User: The target is a NUDIX domain-containing protein from Candidatus Saccharibacteria.

Target sequence: MIAGNIIHKKSAGGIVYSSGKFLTLHVTKYGEVVFPKGTIELGETPEQAAVREIAEETGYRVRIKVPLGKVSYEFDEDDGNRYRKTVHYYLFGLIDENEQPKPNREDHENDEGIENLWLSFDDAVTRLTHNESKEKLQKAAGLLNDD

Starting minibinder: QDREFRRALRQFLFYLRMLYEDYDFDDREEIEREFNVFLELFREEYSEVVKRSPEFQDAFDQFKRYIADPDLYEEFKSFLGDPDYVEDFFDRLQ

Structure prediction before any mutation:
């Protein structure tokens, strides 16, 4: 076993829902469709990090409606360390549904072709790259059911 | 028969199941934190239902007490681990 330590990485993000559609990010360079999420900074709660990450990556101001749970998994990296990543997911609503997003993308993000992509449930089920994301979408849809 | 009461109850049950499935239930302090975050959000979303339904308030108080007390926490874990018991408990609120 290379290195006996497990390095913990904590992230937060989730799913913005508005008017029948779900906000995703299309990373055109890799052909991936993902939910926004990012690292929880020192001193942040997962809730604070999630709201901040949505604003930074998509340009939308959001409020949390309900937690969507936590996912943890472990993996090895080329640096010889074992990592445990934890992701806190939330369902969000827009603070102002009429507000235009103002993302401020860095040069490397522009090189990757990151763009906001509002998808219906059916399109999101088809296009989301990872099964984890599809599972969280299903939970979100279940919580949004008015019946 | 209240439609909004049933929707609130369904969301509360959905969250309890997710809390049991998605979190480390041996970490009582994590569960307490996550449950309290949910309760704040739930009270905001369903404020009118909560105000008129002592059943919800009683359940909130009971769950908070069982989660906060390490001696009672094993009973809370056993409750959530039995889907039939959870379902039966909440059927009585309807």
């Amino acid at each position: 076993m290379i290195a006996g330590n497990i390095i913990h990485k904590k992230s937060a993000g989730g799913i913005v829902y508005s008017s029948g559609k779900f906000l995703t990010l299309h990373v055109t360079k890799y052909g991936e469709v993902v939910f926004p999420k990012g690292t929880i900074e020192l001193g942040e709660t997962p809730e604070q990090a999630a709201v901040r990450e949505i604003a930074e990556e998509t340009g939308y101001r959001v409020r949390i409606k309900v937690p969507l749970g936590k996912v943890s998994y472990e993996f090895d990296e080329d640096d010889g360390n074992r990592y445990r990543k934890t992701v806190h997911y939330y369902l969000f609503g827009l603070i102002d549904e009429n507000e235009q997003p103002k993302p401020n993308r860095e040069d490397h993000e522009n090189d990757e072709g990151i763009e906001n992509l509002w998808l219906s449930f059916d399109d999101a089920v088809t296009r989301l790259t990872h099964n984890e994301s599809k599972e969280k979408l299903q939970k979100a849809a279940g919580l949004l059911n008015d019946d | 028969q209240d439609r909004e009461f049933r929707r609130a109850l369904r969301q509360f049950l959905f969250y309890l199941r997710m809390l049991y499935e998605d979190y480390d239930f041996d970490d009582r302090e994590e569960i307490e934190r996550e449950f309290n975050v949910f309760l704040e959000l739930f009270r905001e979303e369903y404020s009118e239902v909560v105000k008129r339904s002592p059943e919800f308030q009683d359940a909130f108080d009971q769950f908070k007490r069982y989660i906060a007390d390490p001696d009672l926490y094993e009973e809370f874990k056993s409750f959530l681990g039995d889907p039939d018991y959870v379902e039966d408990f909440f059927d009585r609120l309807q």

All structures and outcomes here are computed predictions, and no binding has been measured.

The first step is Met18Ile/Phe38Val/Glu45Tyr in the binder. Met18 rests on the target's Leu68 and Gly69, Phe38 touches Val66, and Glu45 forms a salt bridge with Lys65. Is any binding penalty predicted?

Advisor: Yes, a large one, so the starting design remains the baseline. The variant has no reliable placement on the target. Lost packing and a lost charge pair are both plausible causes.

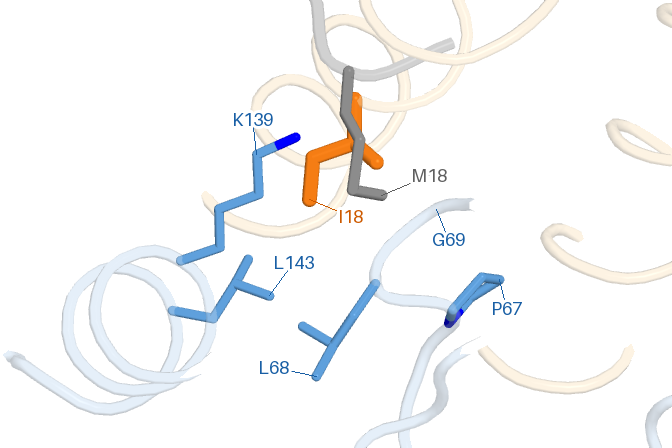
Met18Ile, with the old side chain gray, the new one orange, and target residues including Leu68 and Gly69 blue. Each close-up shows one of several predicted models, with close polar atoms joined by dashes; the text follows the consensus of the predictions, so the two can differ.

User: Next is Arg10Lys/Glu32Leu/Tyr85Arg. Arg10 hydrogen-bonds to the backbone of target Asn145 and Asp147; the other two make no steady contact. Is predicted binding tighter, looser or the same?

Advisor: Looser. None of the new residues holds onto the target, and binder Asp22 leaves target Gly69. The missing hydrogen bonds may matter, but so may the mutations outside the interface.

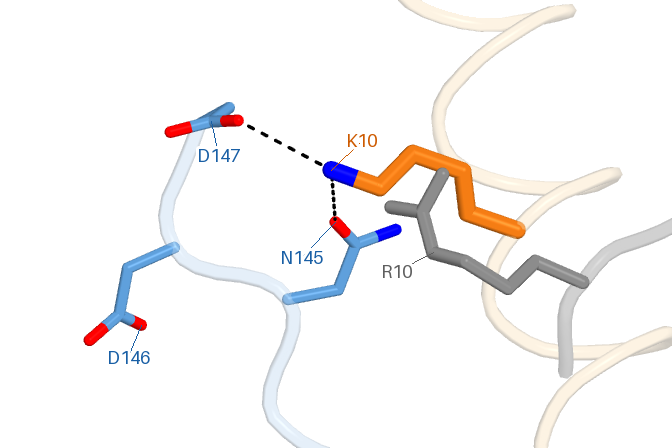
Arg10Lys beside target Asn145, Asp146 and Asp147.

User: In Tyr15Lys/Met18Phe/Tyr23Gln, all the original residues lie along a target strand: Tyr15 on Pro67, Met18 on Leu68 and Gly69, and Tyr23 on Gly69 and Lys70. Does modelled binding go up, down or stay flat?

Advisor: Far down, with no dependable binding position. Flexible polar side chains probably cover this strand poorly, and phenylalanine may crowd position 18.

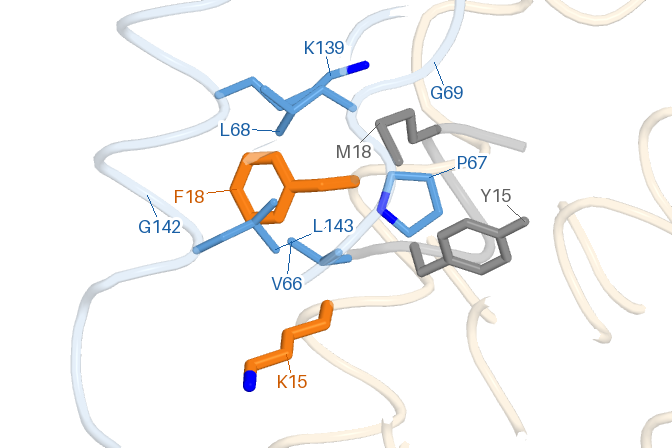
Met18Phe and Tyr15Lys near target Pro67, Leu68 and Gly69.

User: Binder Arg7 leans on target Asp146, and Glu30 pairs with target Lys70. Does Arg7Asp/Glu30Ile hurt predicted binding?

Advisor: Yes, badly, and the complex becomes uncertain. Aspartate could repel the target's acidic tail, while isoleucine cannot balance the charge on Lys70.

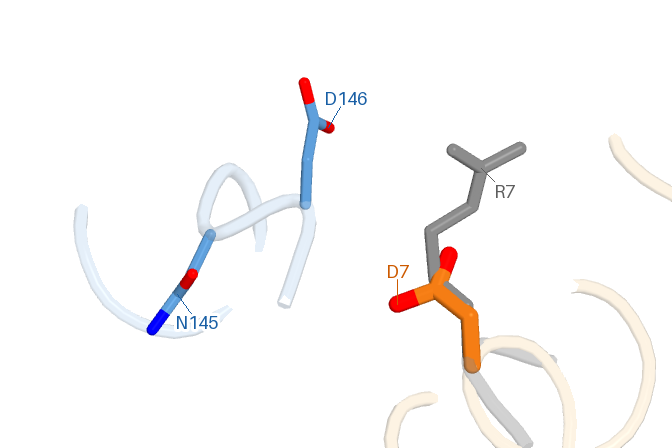
Arg7Asp near target Asn145 and Asp146, with the variant overlaid on the earlier pose.

User: Now take Phe14Gln/Met18His/Arg33Gln. Phe14 touches target Lys139 and Leu143, Met18 covers Leu68 and Gly69, and Arg33 touches Pro46 and pairs with Glu47. Where is this predicted to land relative to the baseline?

Advisor: Far below it, without a trustworthy pose. Putting polar groups against the target's leucines is a likely cost, though the salt bridge goes too.

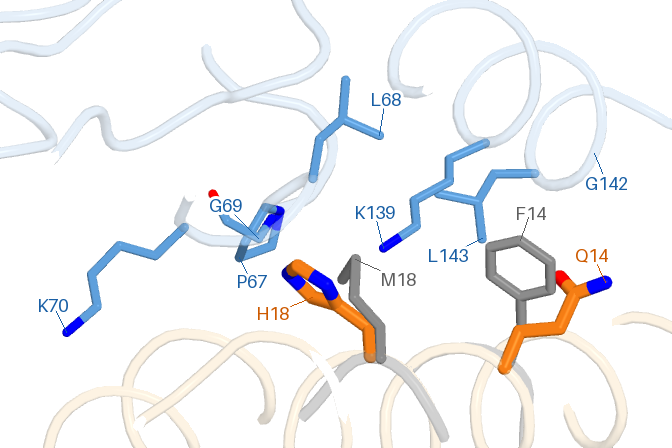
Met18His and Phe14Gln near target Leu68, Lys139 and Leu143, with the variant overlaid on the earlier pose.

User: Binder Tyr23 sits in a loop against target Gly69 and Lys70, and Phe38 meets Val66. What would you expect for binding after Tyr23His/Phe38Leu?

Advisor: A steep predicted decline, with no convincing placement. Both replacements are smaller, so they may leave the strand's surface poorly covered.

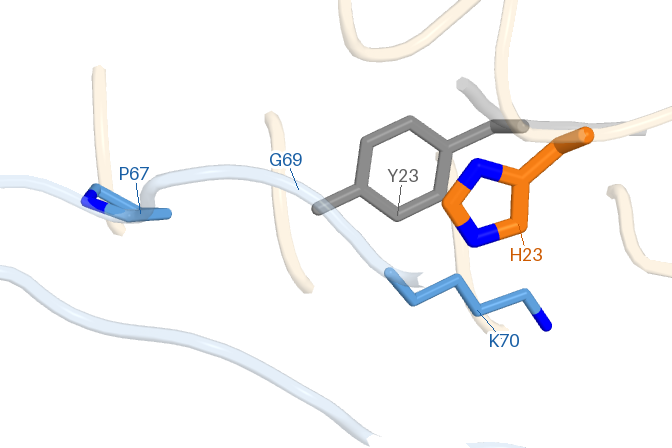
Tyr23His beside target Pro67, Gly69 and Lys70.

User: Next comes Arg10Lys/Met18Val/Tyr85Ala. Arg10 holds the backbone of the target's tail, Met18 touches Leu68 and Gly69, and Tyr85 is outside the interface. Any predicted binding penalty?

Advisor: None; it brings a large gain and becomes the baseline. Lys10 hydrogen-bonds to the backbone of target Leu143 and Asn145, and Val18 keeps Leu68. Binder Phe14 now reaches Val66 and Leu68, and Tyr15 reaches Val66, although Asp22 loses its packing on Gly69.

The smaller valine may let the first helix settle against the strand, but no mutation is isolated. Arg10Lys also appeared in a losing step, so its companions evidently matter.

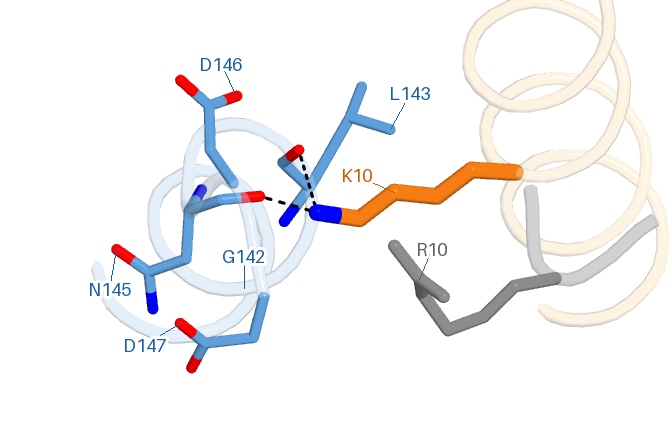
Arg10Lys beside target Leu143, Asn145 and Asp146.

User: Consider Gln11Arg/Glu21Arg/Asp22Asn. Gln11 bonds to the backbone of target Lys65 and touches Leu143. Glu21 pairs with Lys139, while Asp22 pairs with Lys136 and Lys139 and bonds backbone to backbone with Lys70. What is the predicted verdict on binding?

Advisor: Much looser, with no reliable pose. Removing acids and adding arginines probably clashes with this lysine-rich surface.

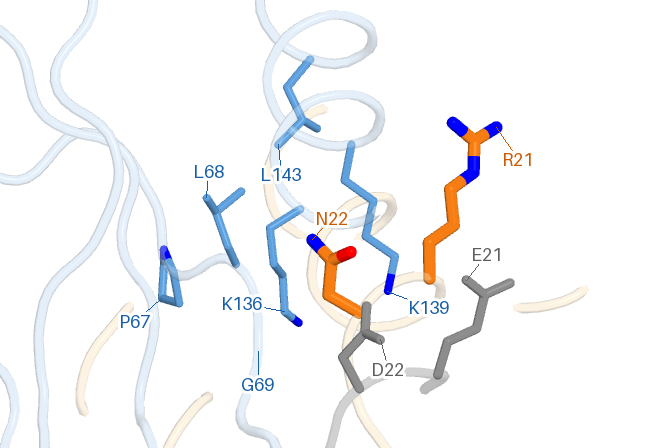
Asp22Asn and Glu21Arg near target Lys136 and Lys139.

User: For Arg33Glu/Glu34Phe/Glu45Phe, Arg33 starts out paired with target Glu47, Glu34 sits near that same acid, and Glu45 pairs with Lys65. Is modelled binding up, down or flat?

Advisor: Sharply down, and the placement is uncertain. Both salt bridges are given up, and Glu33 could repel Glu47, outweighing any relief from removing Glu34.

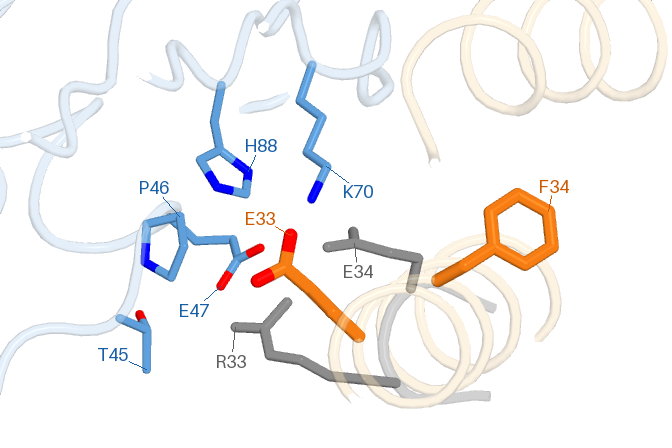
Arg33Glu and Glu34Phe near target Pro46 and Glu47, with the variant overlaid on the earlier pose.

User: Binder Phe14 spans target Val66, Leu68, Lys139 and Leu143, Glu30 pairs with Lys70, and Glu34 neighbors Glu47. Does Phe14Met/Glu30Asp/Glu34Asp hurt predicted binding?

Advisor: No, it is essentially unchanged, and the baseline stays. Met14 touches only Gly142 and Leu143, but Asp30 keeps the salt bridge and Asp34 reaches Pro67. Binder Asp27 also pairs with Lys70, while Lys10 loses Leu143. The gains seem to offset the losses.

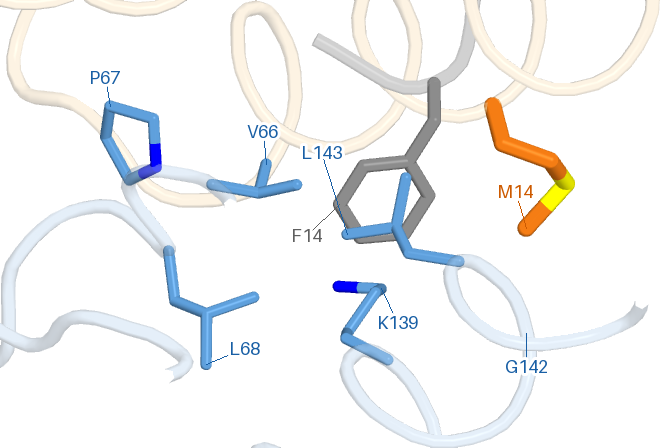
Phe14Met among target Val66, Leu68, Gly142 and Leu143.

User: Next is Lys10Tyr/Gln11Asn/Glu30Asp. Lys10 bonds to the backbone of target Leu143 and Asn145, Gln11 bonds to that of Lys65, and Glu30 pairs with Lys70. Where does the prediction put it against the baseline?

Advisor: Far below. Tyr10 bonds to the Gly142 backbone instead, Asn11 touches Leu143 but misses Lys65, and binder Phe14 and Tyr15 both lose Val66. Asp30 keeps its salt bridge and was tolerated in the previous step, so suspicion falls on positions 10 and 11.

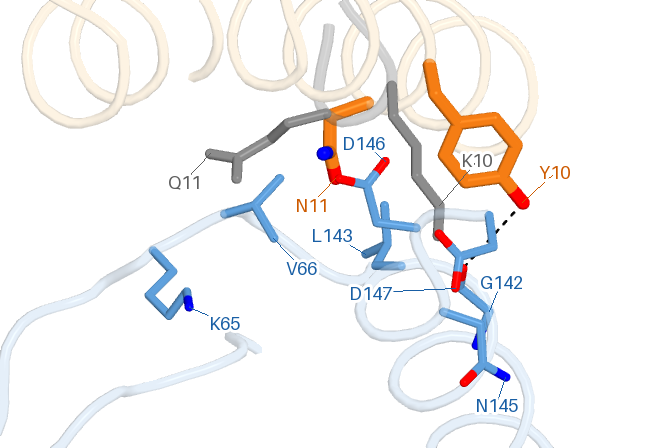
Lys10Tyr and Gln11Asn near target Lys65, Gly142 and Leu143.

User: Binder Tyr15 lies on target Val66 and Pro67, and Arg33 pairs with Glu47. What binding outcome would you anticipate from Tyr15Phe/Arg33His?

Advisor: A predicted improvement, making this the baseline. Phe15 keeps the same partners, while His33 hydrogen-bonds to Glu47 and rests against it and Thr45. Dropping the hydroxyl may suit the nonpolar patch, and histidine may fit more snugly, but their shares cannot be separated.

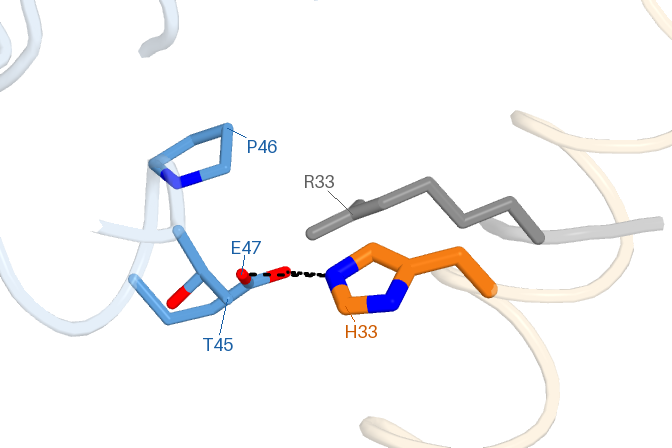
Arg33His beside target Thr45, Pro46 and Glu47.

User: In Phe25Leu/Leu41Ala/Leu80Ile, only Leu41 has a steady target partner, Ile64. Is a binding penalty predicted?

Advisor: No, a gain, and these mutations join the baseline. Ala41 touches both Ile64 and Lys65. Binder Val37 reaches Ile64, Glu34 reaches Tyr90, and Tyr23 bonds to the Gly69 backbone. Alanine may let the second helix approach more closely, though Leu25 and Ile80, still without target contacts, could act through the fold.

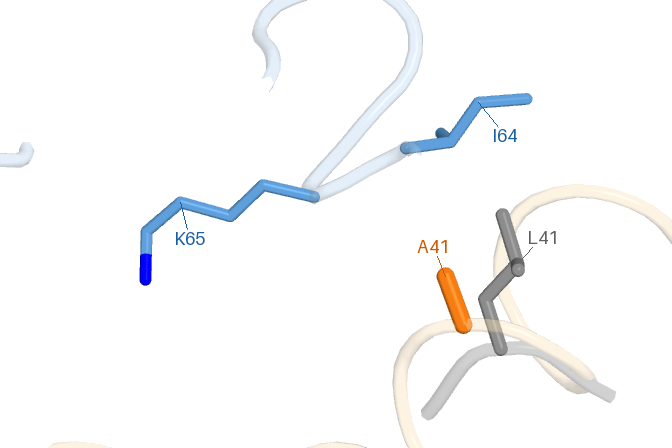
Leu41Ala beside target Ile64 and Lys65.

User: Binder Glu44 just grazes target Arg63, and Glu45 forms a salt bridge with Lys65. With Glu44Gln/Glu45Met, is predicted binding tighter, looser or the same?

Advisor: About the same, so the baseline holds. Gln44 has no lasting contact, Met45 lies along Lys65, and binder Gln11 loses its side-chain bond to that lysine. Packing may stand in for the salt bridge, which appears dispensable here.

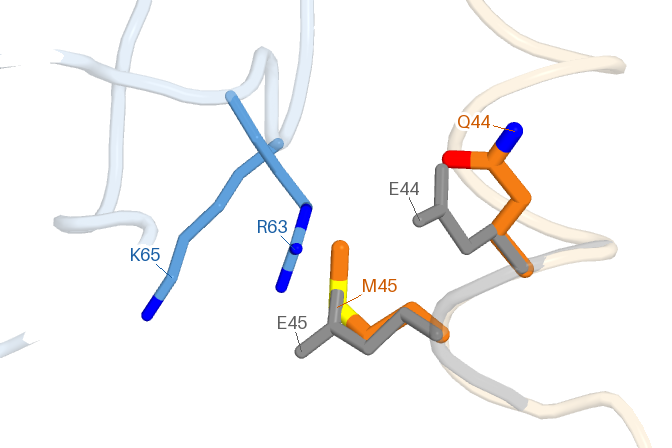
Glu45Met and Glu44Gln near target Arg63 and Lys65.

User: Take Gln11Leu/Glu34Gln/Lys51Arg. Gln11 bonds to target Lys65 and touches Leu143, Glu34 bonds to Tyr90 near Glu47, and Lys51 has no steady partner. Is modelled binding up, down or flat?

Advisor: Flat, so the baseline stands. Leu11 packs against Val66 and Leu143, perhaps compensating for the lost hydrogen bonds. Gln34 keeps the Tyr90 bond without a like charge near Glu47, and Arg51 stays off the target.

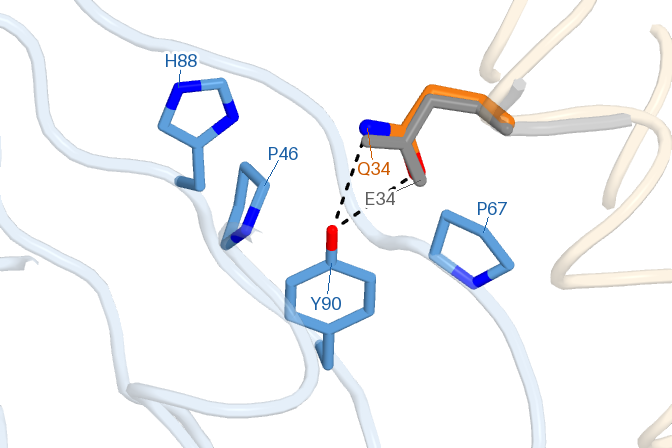
Glu34Gln near target Pro67, His88 and Tyr90.

User: Which design is best overall, and what does this target want?

Advisor: The best carries Arg10Lys/Tyr15Phe/Met18Val/Phe25Leu/Arg33His/Leu41Ala/Tyr85Ala plus Leu80Ile. It is predicted to bind far better than the start, with a confidently modelled interface.

Final sequence: QDREFRRALKQFLFFLRVLYEDYDLDDREEIEHEFNVFLEAFREEYSEVVKRSPEFQDAFDQFKRYIADPDLYEEFKSFIGDPDAVEDFFDRLQ

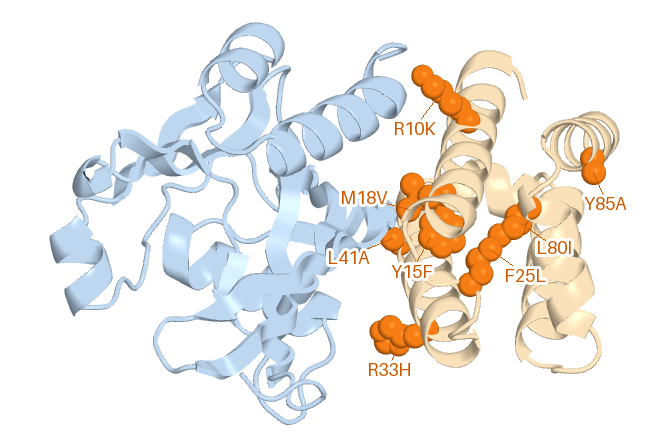
The final complex, with the target pale blue, the binder pale orange, and side chains that differ from the start as orange spheres.

The predictions favor nonpolar coverage of the target strand from Ile64 to Gly69 and of nearby Leu143. That means aromatic rings at binder positions 15, 23 and 38, phenylalanine or possibly methionine at 14, and small side chains such as Val18 and Ala41.

Around this core, they favor acids at binder 21, 22 and 30 facing target Lys136, Lys139 and Lys70. Arg7 and Lys10 suit the target's acidic tail, and His33 suits Glu47. Position 11 accepts glutamine or leucine, 34 accepts glutamate, aspartate or glutamine, and 45 accepts glutamate or methionine.

The predictions argue against polar replacements in the core, bulky rings at 18, and charges matching the target's own. Because every step combines mutations, these preferences for individual positions remain inferences.